The target is a DUF4268 domain-containing protein from unclassified Prevotella, and the sequence shown may be only one domain of it.

Target sequence: MARYEFWSSFCEYMVANPSDKFRTQSPSYSHWMNIAIGRSKFQISLLLNAKERKITVQLYLGGDMDKKSFDRLLSYKAEAAIGHALDWRRLDGKKTSTIDLYKQCDYTDKSVQPELFDWLKTYTDRFVAFFRPIIKKL

The binder is a nanobody, numbered here straight along its chain. Starting design: EVQLQASGGGLVQPGGSLRLSCAASGIIFSLFYVSWYRQAPGKQREVVATILEDGTLVYQDSVEGRFTISRDMAKNTVYLQMNSLKPEDTAVYFCNAFSISGPILDYWGQGTQVTVSS

This is the structural model for those sequences.
Amino acid sequence: MARYEFWSSFCEYMVANPSDKFRTQSPSYSHWMNIAIGRSKFQISLLLNAKERKITVQLYLGGDMDKKSFDRLLSYKAEAAIGHALDWRRLDGKKTSTIDLYKQCDYTDKSVQPELFDWLKTYTDRFVAFFRPIIKKL
Amino acid sequence: EVQLQASGGGLVQPGGSLRLSCAASGIIFSLFYVSWYRQAPGKQREVVATILEDGTLVYQDSVEGRFTISRDMAKNTVYLQMNSLKPEDTAVYFCNAFSISGPILDYWGQGTQVTVSS
């Protein structure tokens, strides 16, 4: 319920404050909303976590068992373009790698949600603008 | 020979202002992401502000509204105007030019010390 309400309000926010970089998915009950990044098995995931009191903008790299995509992306200065330190999670031994940006918050607190929607839009725009062109060349 | 020359650091009181300059030779800044980084004692180097090739400005949350990055294309120089300075802004500040077009190019200037203290 809190997840669906959050995503529904975020979608309304994005209609009122449109992005030229990405479009939202329909609201769901999931803790995630995925955004295409132009390559199969890769995506941007917007994540909600009430227990850890955070929201996340994540670049997800599936099918990366040999870590070649992750290691190649490390050679770019993504943090200069994003404007924030990133959590580079190589996850050796798994098929997946992720690059995460966190915001500490209670996403169920409606009084802070407009700030969270702006944060999600801002950093999703920056992730898409920076990573999509690079990913197409991998 | 590529050189980035950073200058303009100093000692100021809280609430004061400084303007950092980064002049380049051997490259054209408009072809690069140009950033200011800072490193406080005992901390990791962090990006503060970036101007992208297309002129887009990106700021770390803690400095947005107080710092302004700008570029003078005729002088091949990037500036960081720092207003409303706080003790937590105390750091060595570095300029960086980074290109993702073709081969990765990554150039650093020498640091300039900014100290905010009463």

Every structure and every binding outcome below is computed, not measured, and any of them could be wrong.

The first round tries T50E/I104F, and the pair is a far poorer predicted binder than the starting design, which stays the running best. T50, in CDR2, hydrogen-bonds through its side chain to the backbone of the target's A80 and rests against that residue. I104, in CDR3, lies on the target's S75. The variant has no reliable modelled pose, so its new contacts can't be read. Glutamate is longer than threonine and charged, which may suit the spot beside small A80 badly, but I104F changed too and the blame can't be divided.

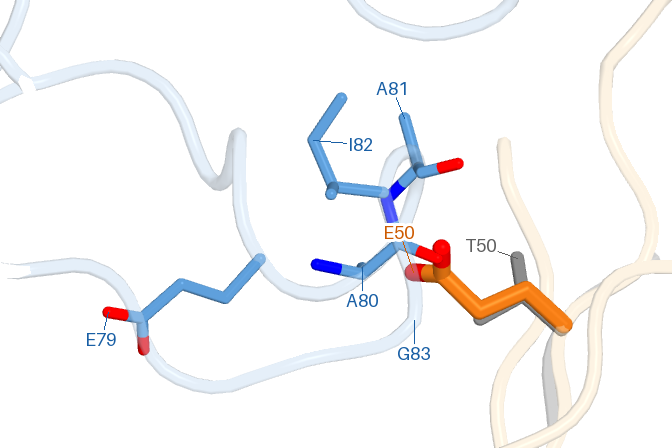
T50E, with the old side chain in gray, the new one in orange and the target's E79, A80, A81, I82 and G83 in blue, the variant laid onto the earlier design's pose. Dashes in these pictures mark polar contacts in a single prediction; some don't hold up in repeat predictions, and the text doesn't count them.

The next round combines Y59L, at the end of CDR2, with S101Q and G102N in CDR3. It is a better predicted binder than the running best, and all three swaps are carried forward. Y59 had only grazed the target's G83 and R126, and L59 still grazes R126. Q101 now comes lightly against K137, where S101 had no steady contact, while N102 has none. The clearer gains are at neighbors: I100 adds the target's F130 to its contacts, and P103 reaches Y76. The extra greasy contact may help, though no single swap can claim it.

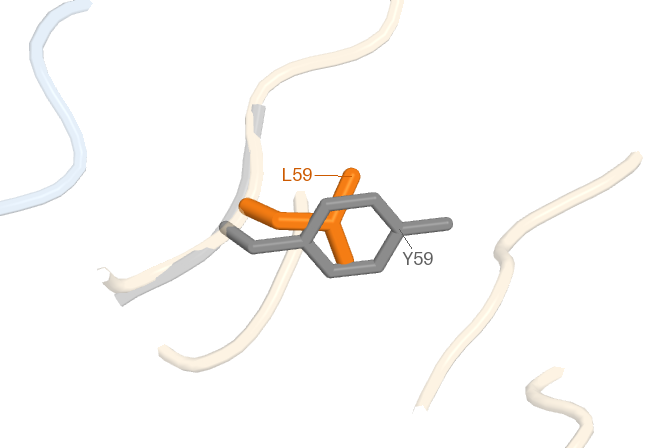
Y59L, with no target residue close enough to be drawn.

L31R in CDR1, L52T in CDR2 and P103D in CDR3 come together next. Predicted affinity increases, and the three join the running best. On paper the swaps cost contacts: L52 gives up the target's A81, P103 gives up Y76, and R31 touches nothing steadily. Elsewhere, D54 forms a salt bridge with the target's K21, Q60 hydrogen-bonds to the backbone of G83, and I104 again lies on S75. D61 loses its hydrogen bond to Y123. The new charge pairing is a plausible source of the gain, but the round doesn't isolate it.

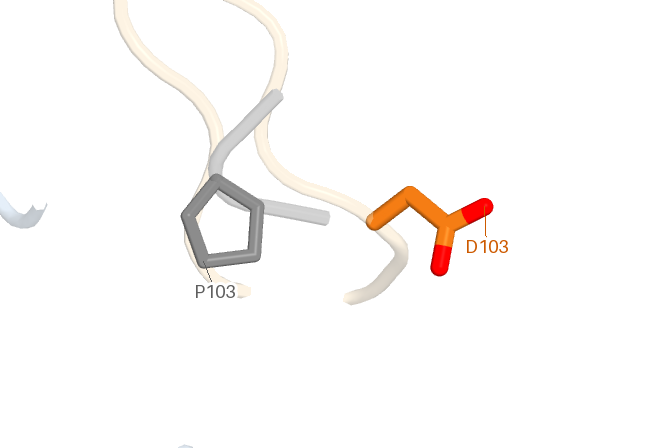
P103D, with the old binder laid onto the new pose and no target residue close enough to be drawn.

T52N/L59Y/Q101S follows, and it scores far below the running best in predicted binding, so none of it is kept. N52 is as free of the target as T52 was. Y59 grazes the target's G83. Q101 had hydrogen-bonded to K137 through its own backbone, and S101 merely brushes that lysine. Q60 also loses its hydrogen bond to the backbone of G83, although F98 gains contact with F130. Two lost hydrogen bonds point the right way, but they seem too little to explain so large a fall.

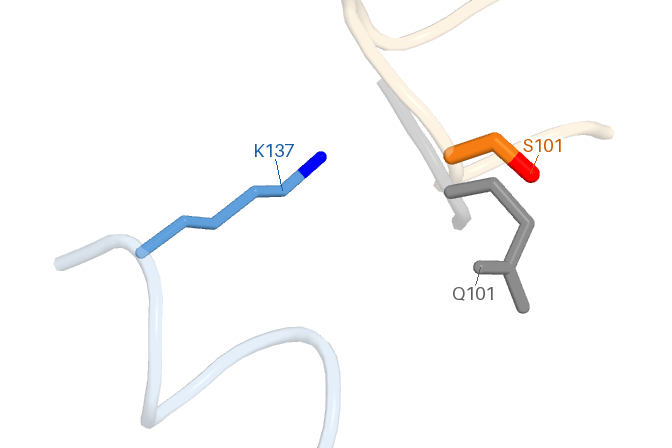
Q101S beside the target's K137.

Next come Y33D, L57F and I100M, one in each CDR. The trio is expected to be a much weaker binder, and the running best is unchanged. Y33 lies on the target's A81 and F130; I100 sits among Y76, F130 and I134; L57 only skims R126. The model can't place the variant with any confidence. Aspartate swaps an aromatic ring for a small charged group facing greasy residues, a likely handicap, yet the other two swaps may share in the loss.

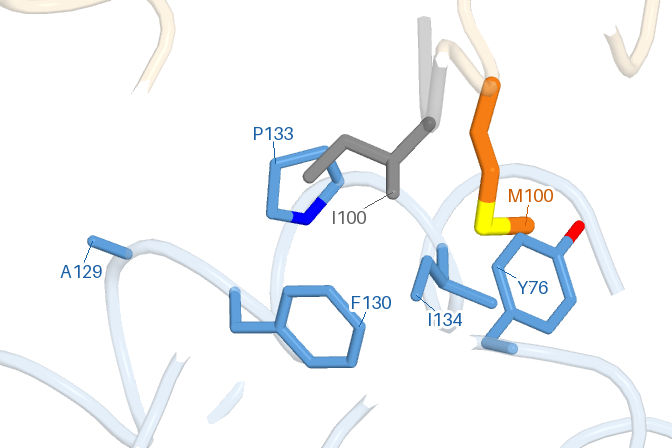
I100M near the target's Y76, A129, F130, P133 and I134, the variant laid onto the earlier design's pose.

V58F/F98L/I100L keeps all three side chains greasy but alters their size or shape. Predicted affinity decreases sharply, and the running best stands. V58, in CDR2, touches the target's A81 and R126. In CDR3, F98 covers Y76 and K77, while I100 holds Y76, F130 and I134. With no dependable pose for the variant, the new contacts stay unknown. Greasiness alone seems not to be enough here; fit probably matters too, though which of the three positions is the strictest can't be told.

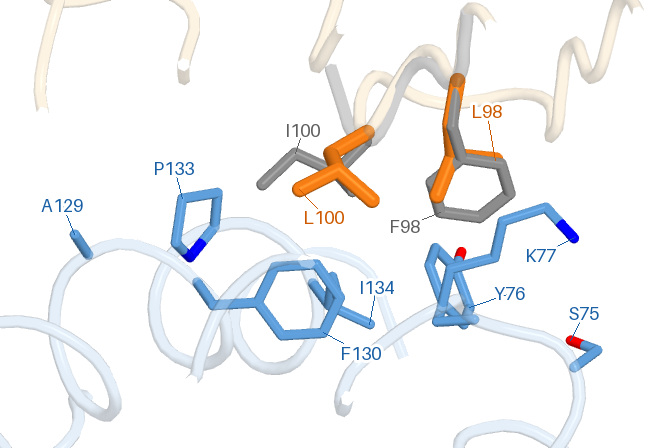
I100L and F98L near the target's S75, Y76, K77, A129, F130, P133 and I134, the variant laid onto the earlier design's pose.

The round of T50V, V58K and D106S produces a far poorer predicted binder, and nothing is carried forward. T50 supplies the side-chain hydrogen bond to the backbone of A80, V58 lies against A81 and R126, and D106, in CDR3, makes a salt bridge with the target's K77. The variant's pose is too uncertain to read. By chemistry alone, valine can't make T50's hydrogen bond, lysine brings a positive charge toward R126, and serine can't form a salt bridge. Any of these could hurt, and the round doesn't separate them.

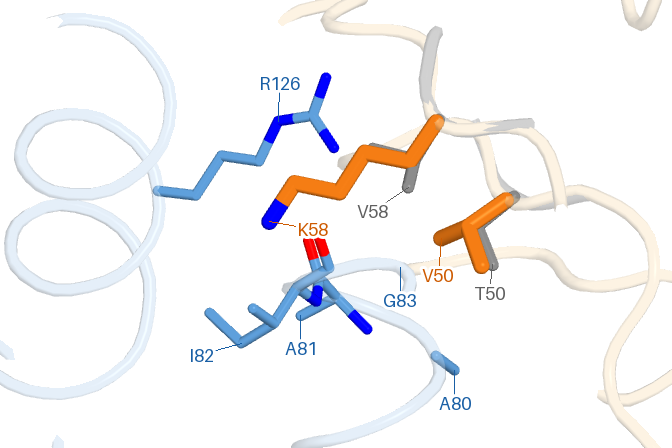
V58K and T50V near the target's A80, A81, I82, G83 and R126, the variant laid onto the earlier design's pose.

With S35P in CDR1 and F98Y/I100H in CDR3, the design scores far below the running best in predicted binding and is dropped. This time the modelled contacts look healthy. P35 rests on the target's A80, which S35 only grazed. Y98 keeps K77 and adds a hydrogen bond to its backbone, but leaves Y76. H100 holds Y76, F130 and I134, and its backbone hydrogen-bonds to K137. N96 trades its packing on K77 for a hydrogen bond, and I104 lets go of S75. These contacts don't explain the size of the fall.

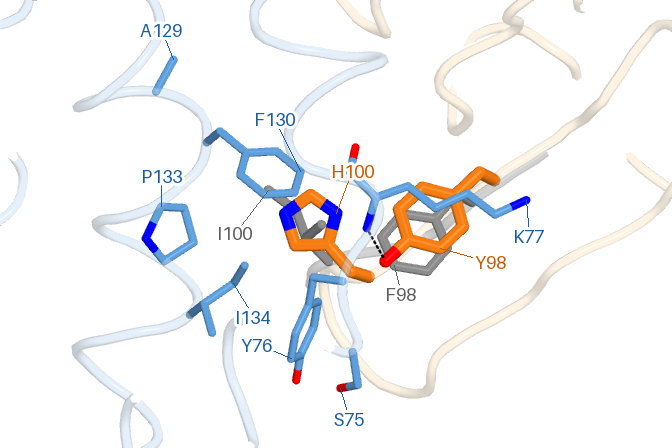
I100H and F98Y near the target's S75, Y76, K77, A129, F130, P133 and I134.

T50R/N96E is next, and it is a much poorer predicted binder; the running best holds. T50 keeps its place against A80, with its hydrogen bond to that residue's backbone, and N96, in CDR3, lies on the target's K77. No trustworthy pose emerges for the variant. Glutamate near a lysine looks attractive on charge, so the long, charged arginine beside A80 is the more natural suspect, but the pair was tried only together.

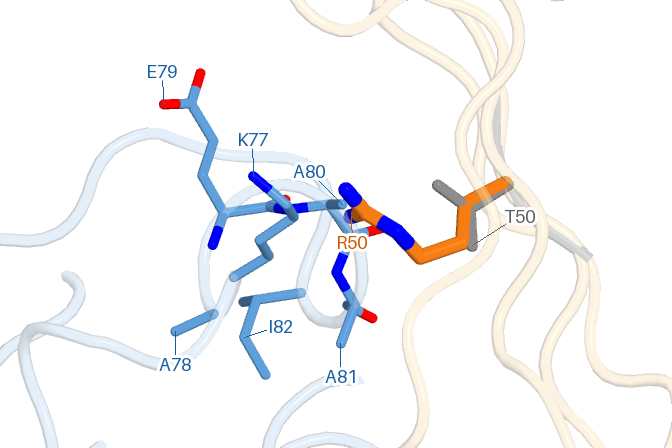
T50R near the target's K77, A78, E79, A80, A81 and I82, the variant laid onto the earlier design's pose.

V58S and F98N replace two greasy side chains with smaller or more polar ones. The design is expected to be a far weaker binder, and both swaps are left behind. V58 had lain against the target's A81 and R126, and F98 against Y76 and K77. The variant's pose can't be trusted, so what replaces those contacts is unknown. Losing greasy surface at both places is a reasonable explanation, without showing which loss matters more.

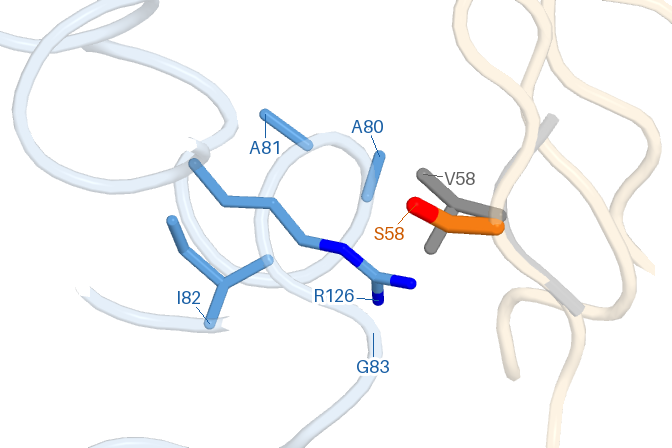
V58S near the target's A80, A81, I82, G83 and R126, the variant laid onto the earlier design's pose.

T50I/Q101D/I104Y changes one CDR2 residue and two in CDR3. Predicted affinity falls steeply, and the running best remains. T50 bonds to the backbone of A80, Q101 reaches K137 through its own backbone, and I104 touches the target's S75 and Y76. The modelled pose is again unreliable. Isoleucine is greasy and can't replace threonine's side-chain hydrogen bond, which may be part of the trouble; the bulkier, more polar tyrosine at 104 can't be ruled out.

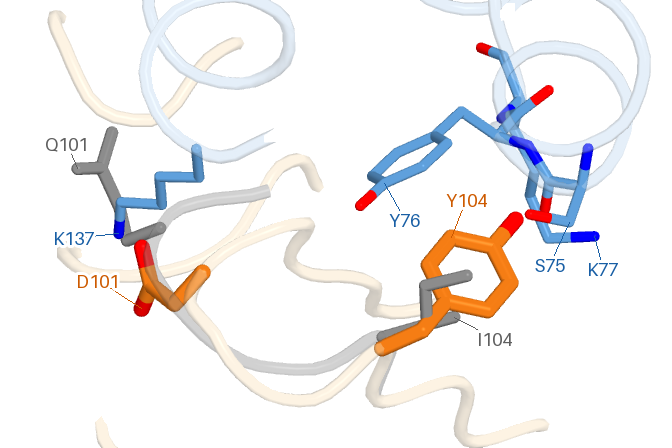
I104Y and Q101D near the target's S75, Y76, K77 and K137, the variant laid onto the earlier design's pose.

In the following round, F29V in CDR1, L57K in CDR2 and Q101S in CDR3 leave predicted affinity about level, so the running best stays as it is. Neither F29 nor V29 has a steady target contact. K57 skims R126 just as L57 did, and S101 keeps the backbone hydrogen bond to K137. I100 picks up the target's P133, while V58 loses A81 and I104 loses S75. The swapped residues sit lightly on the target or off it, which fits the flat result.

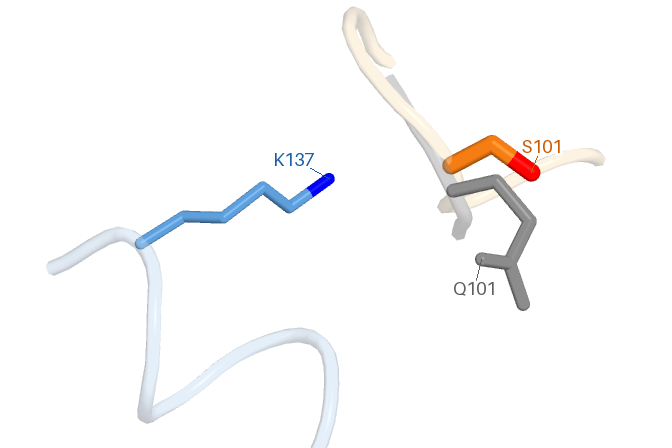
Q101S beside the target's K137.

Y33Q/L57F/F98I is a far poorer predicted binder than the running best, and none of it is adopted. Y33 covers the target's A81 and F130, F98 covers Y76 and K77, and L57 makes only slight contact with R126. The variant can't be placed with confidence. Two aromatic rings are gone from the contact surface, one replaced by a polar amide and one by a smaller greasy chain, and this probably counts against it. L57F remains a possible contributor.

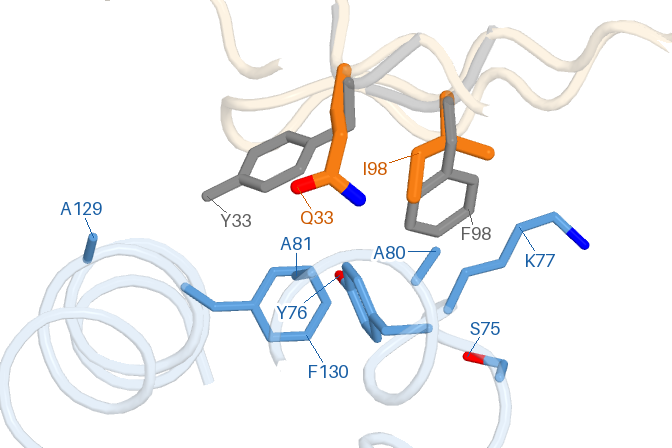
F98I and Y33Q near the target's S75, Y76, K77, A80, A81, A129 and F130, the variant laid onto the earlier design's pose.

T50Y, N96Q and F98W each install a larger side chain. The result scores far below the running best in predicted binding, which is therefore kept. T50 sits on A80, N96 on K77, and F98 on Y76 and K77. No pose is firm enough to show where the larger groups go. Tyrosine and tryptophan are aromatic and tyrosine can hydrogen-bond, so size is the likelier problem, whether at one position or several.

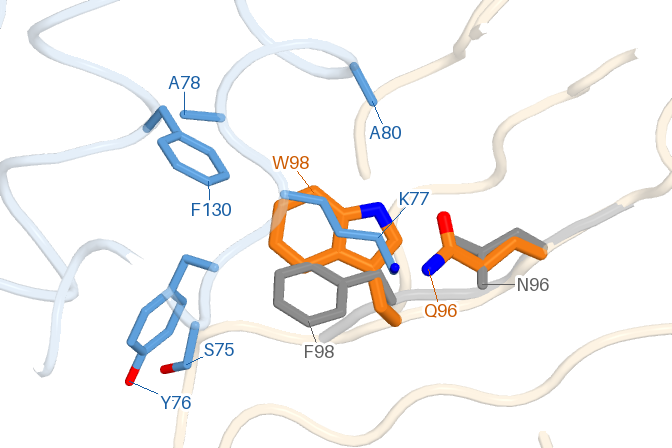
F98W and N96Q near the target's S75, Y76, K77, A78, A80 and F130, the variant laid onto the earlier design's pose.

Y33K/D106E is expected to be a much weaker binder, and the running best goes on unchanged. Y33 supplies an aromatic face to the target's A81 and F130; D106 pairs its negative charge with K77. The modelled pose is unreliable. Glutamate keeps D106's charge and is only slightly longer, so replacing the ring at 33 with a charged chain looks the more damaging step, though that is an inference from chemistry, not something this round isolates.

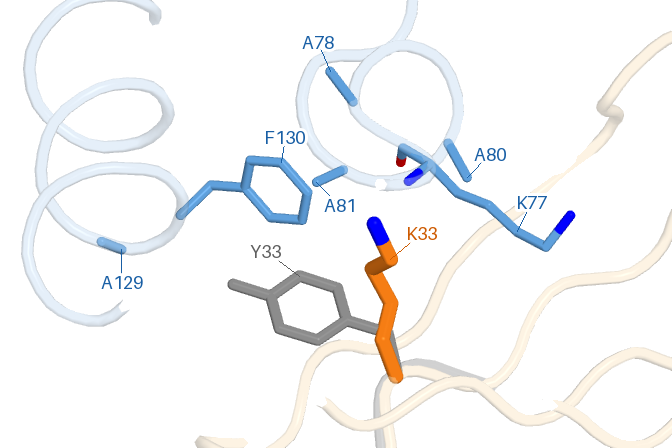
Y33K near the target's K77, A78, A80, A81, A129 and F130, the variant laid onto the earlier design's pose.

With V58T and Q101S, predicted affinity drops heavily and neither swap is retained. V58 touches the target's A81 and R126, and Q101 hydrogen-bonds to K137 through its backbone. The variant's pose is not dependable. Q101S was already part of a round that came out level, so suspicion leans toward V58T. Threonine is close to valine in size but more polar, which suggests that this position prefers a purely greasy side chain.

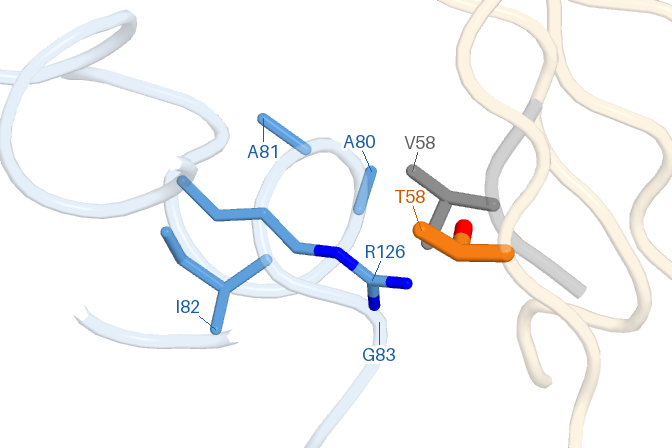
V58T near the target's A80, A81, I82, G83 and R126.

T50G/L57M/V58T alters three CDR2 residues, and the design is a far poorer predicted binder; the running best survives intact. T50 had hydrogen-bonded to the backbone of A80, V58 had lain on A81 and R126, and L57 had skimmed R126. The model gives no solid pose. Glycine has no side chain with which to hydrogen-bond or cover A80, a likely weakness, but V58T accompanies it and the two effects can't be parted.

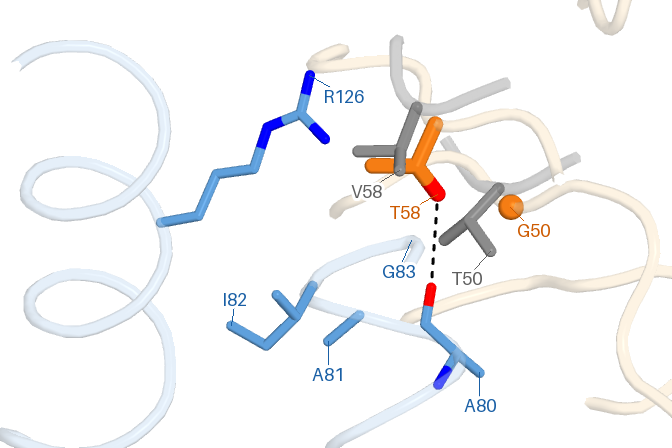
V58T and T50G near the target's A80, A81, I82, G83 and R126.

S35A in CDR1 and N102D in CDR3 make a better predicted binder than the running best, and both are carried forward. A35 grazes the target's A80 just as S35 did. N102 had only brushed K137, whereas D102 hydrogen-bonds to it through its backbone. F98 gains F130 but gives up Y76, I100 gains P133, V58 loses A81 and I104 loses S75. Aspartate's negative charge near a lysine may help, though S35A came along and its share is unknown.

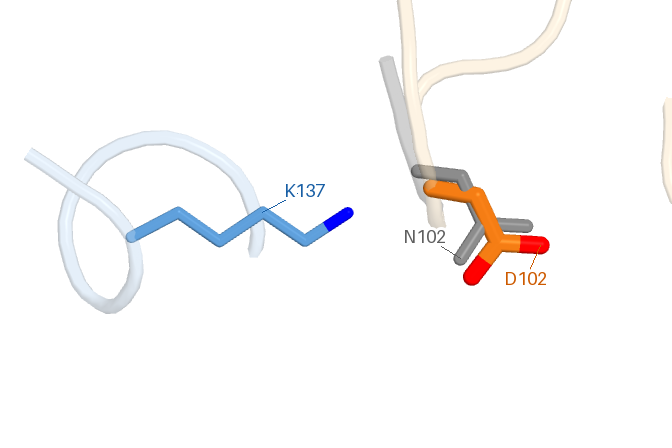
N102D beside the target's K137.

That last design is the overall best, and it is predicted to bind far better than the starting one. It carries L31R, S35A, L52T, Y59L, S101Q, G102D and P103D.

Final design: EVQLQASGGGLVQPGGSLRLSCAASGIIFSRFYVAWYRQAPGKQREVVATITEDGTLVLQDSVEGRFTISRDMAKNTVYLQMNSLKPEDTAVYFCNAFSIQDDILDYWGQGTQVTVSS

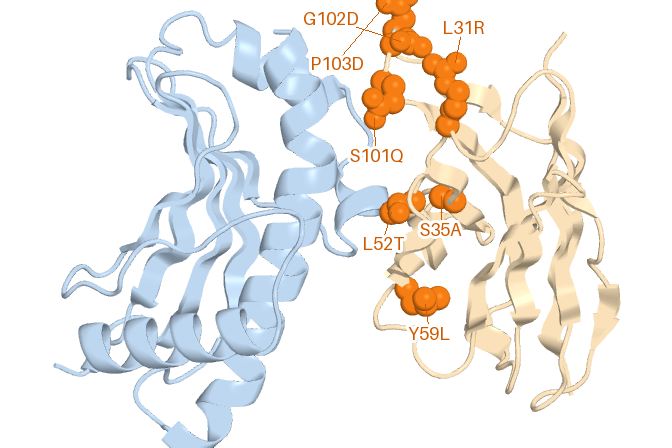
The whole final complex, with the target in pale blue, the binder in pale orange and the side chains that differ from the start as orange spheres.

What the predictions favor is a greasy, well-fitted core with polar contacts around it. Y33 gives an aromatic face to the target's A81 and F130, and aspartate, glutamine and lysine there all came with large losses. F98 and I100 cover a patch that includes F130, with I100 also reaching Y76, P133 and I134. Every replacement tried at either position, even a greasy one, fell far behind, always in company. V58 appears to want a compact greasy side chain by R126; larger, charged and polar substitutes all did badly.

At position 50, beside A80, the predictions favor threonine: small, with a side chain that hydrogen-bonds to A80's backbone. Six substitutes all failed heavily, though each had partners. Around this core, negative charge suits the target's lysines, with D54 meeting K21 and D106 meeting K77. Q101 and D102 hold K137 through their backbones, so side chains there may have more freedom, as Q101S in the level round hints. Evidence on N96 and I104 is weaker, since their failed swaps always came with a change at T50 or, for N96Q, at F98 as well.

The things to avoid are polar or charged groups in place of Y33 or V58, bulk or lost hydrogen bonding at T50, and reshaping F98 or I100. The safer places to experiment are those that touch the target lightly or not at all.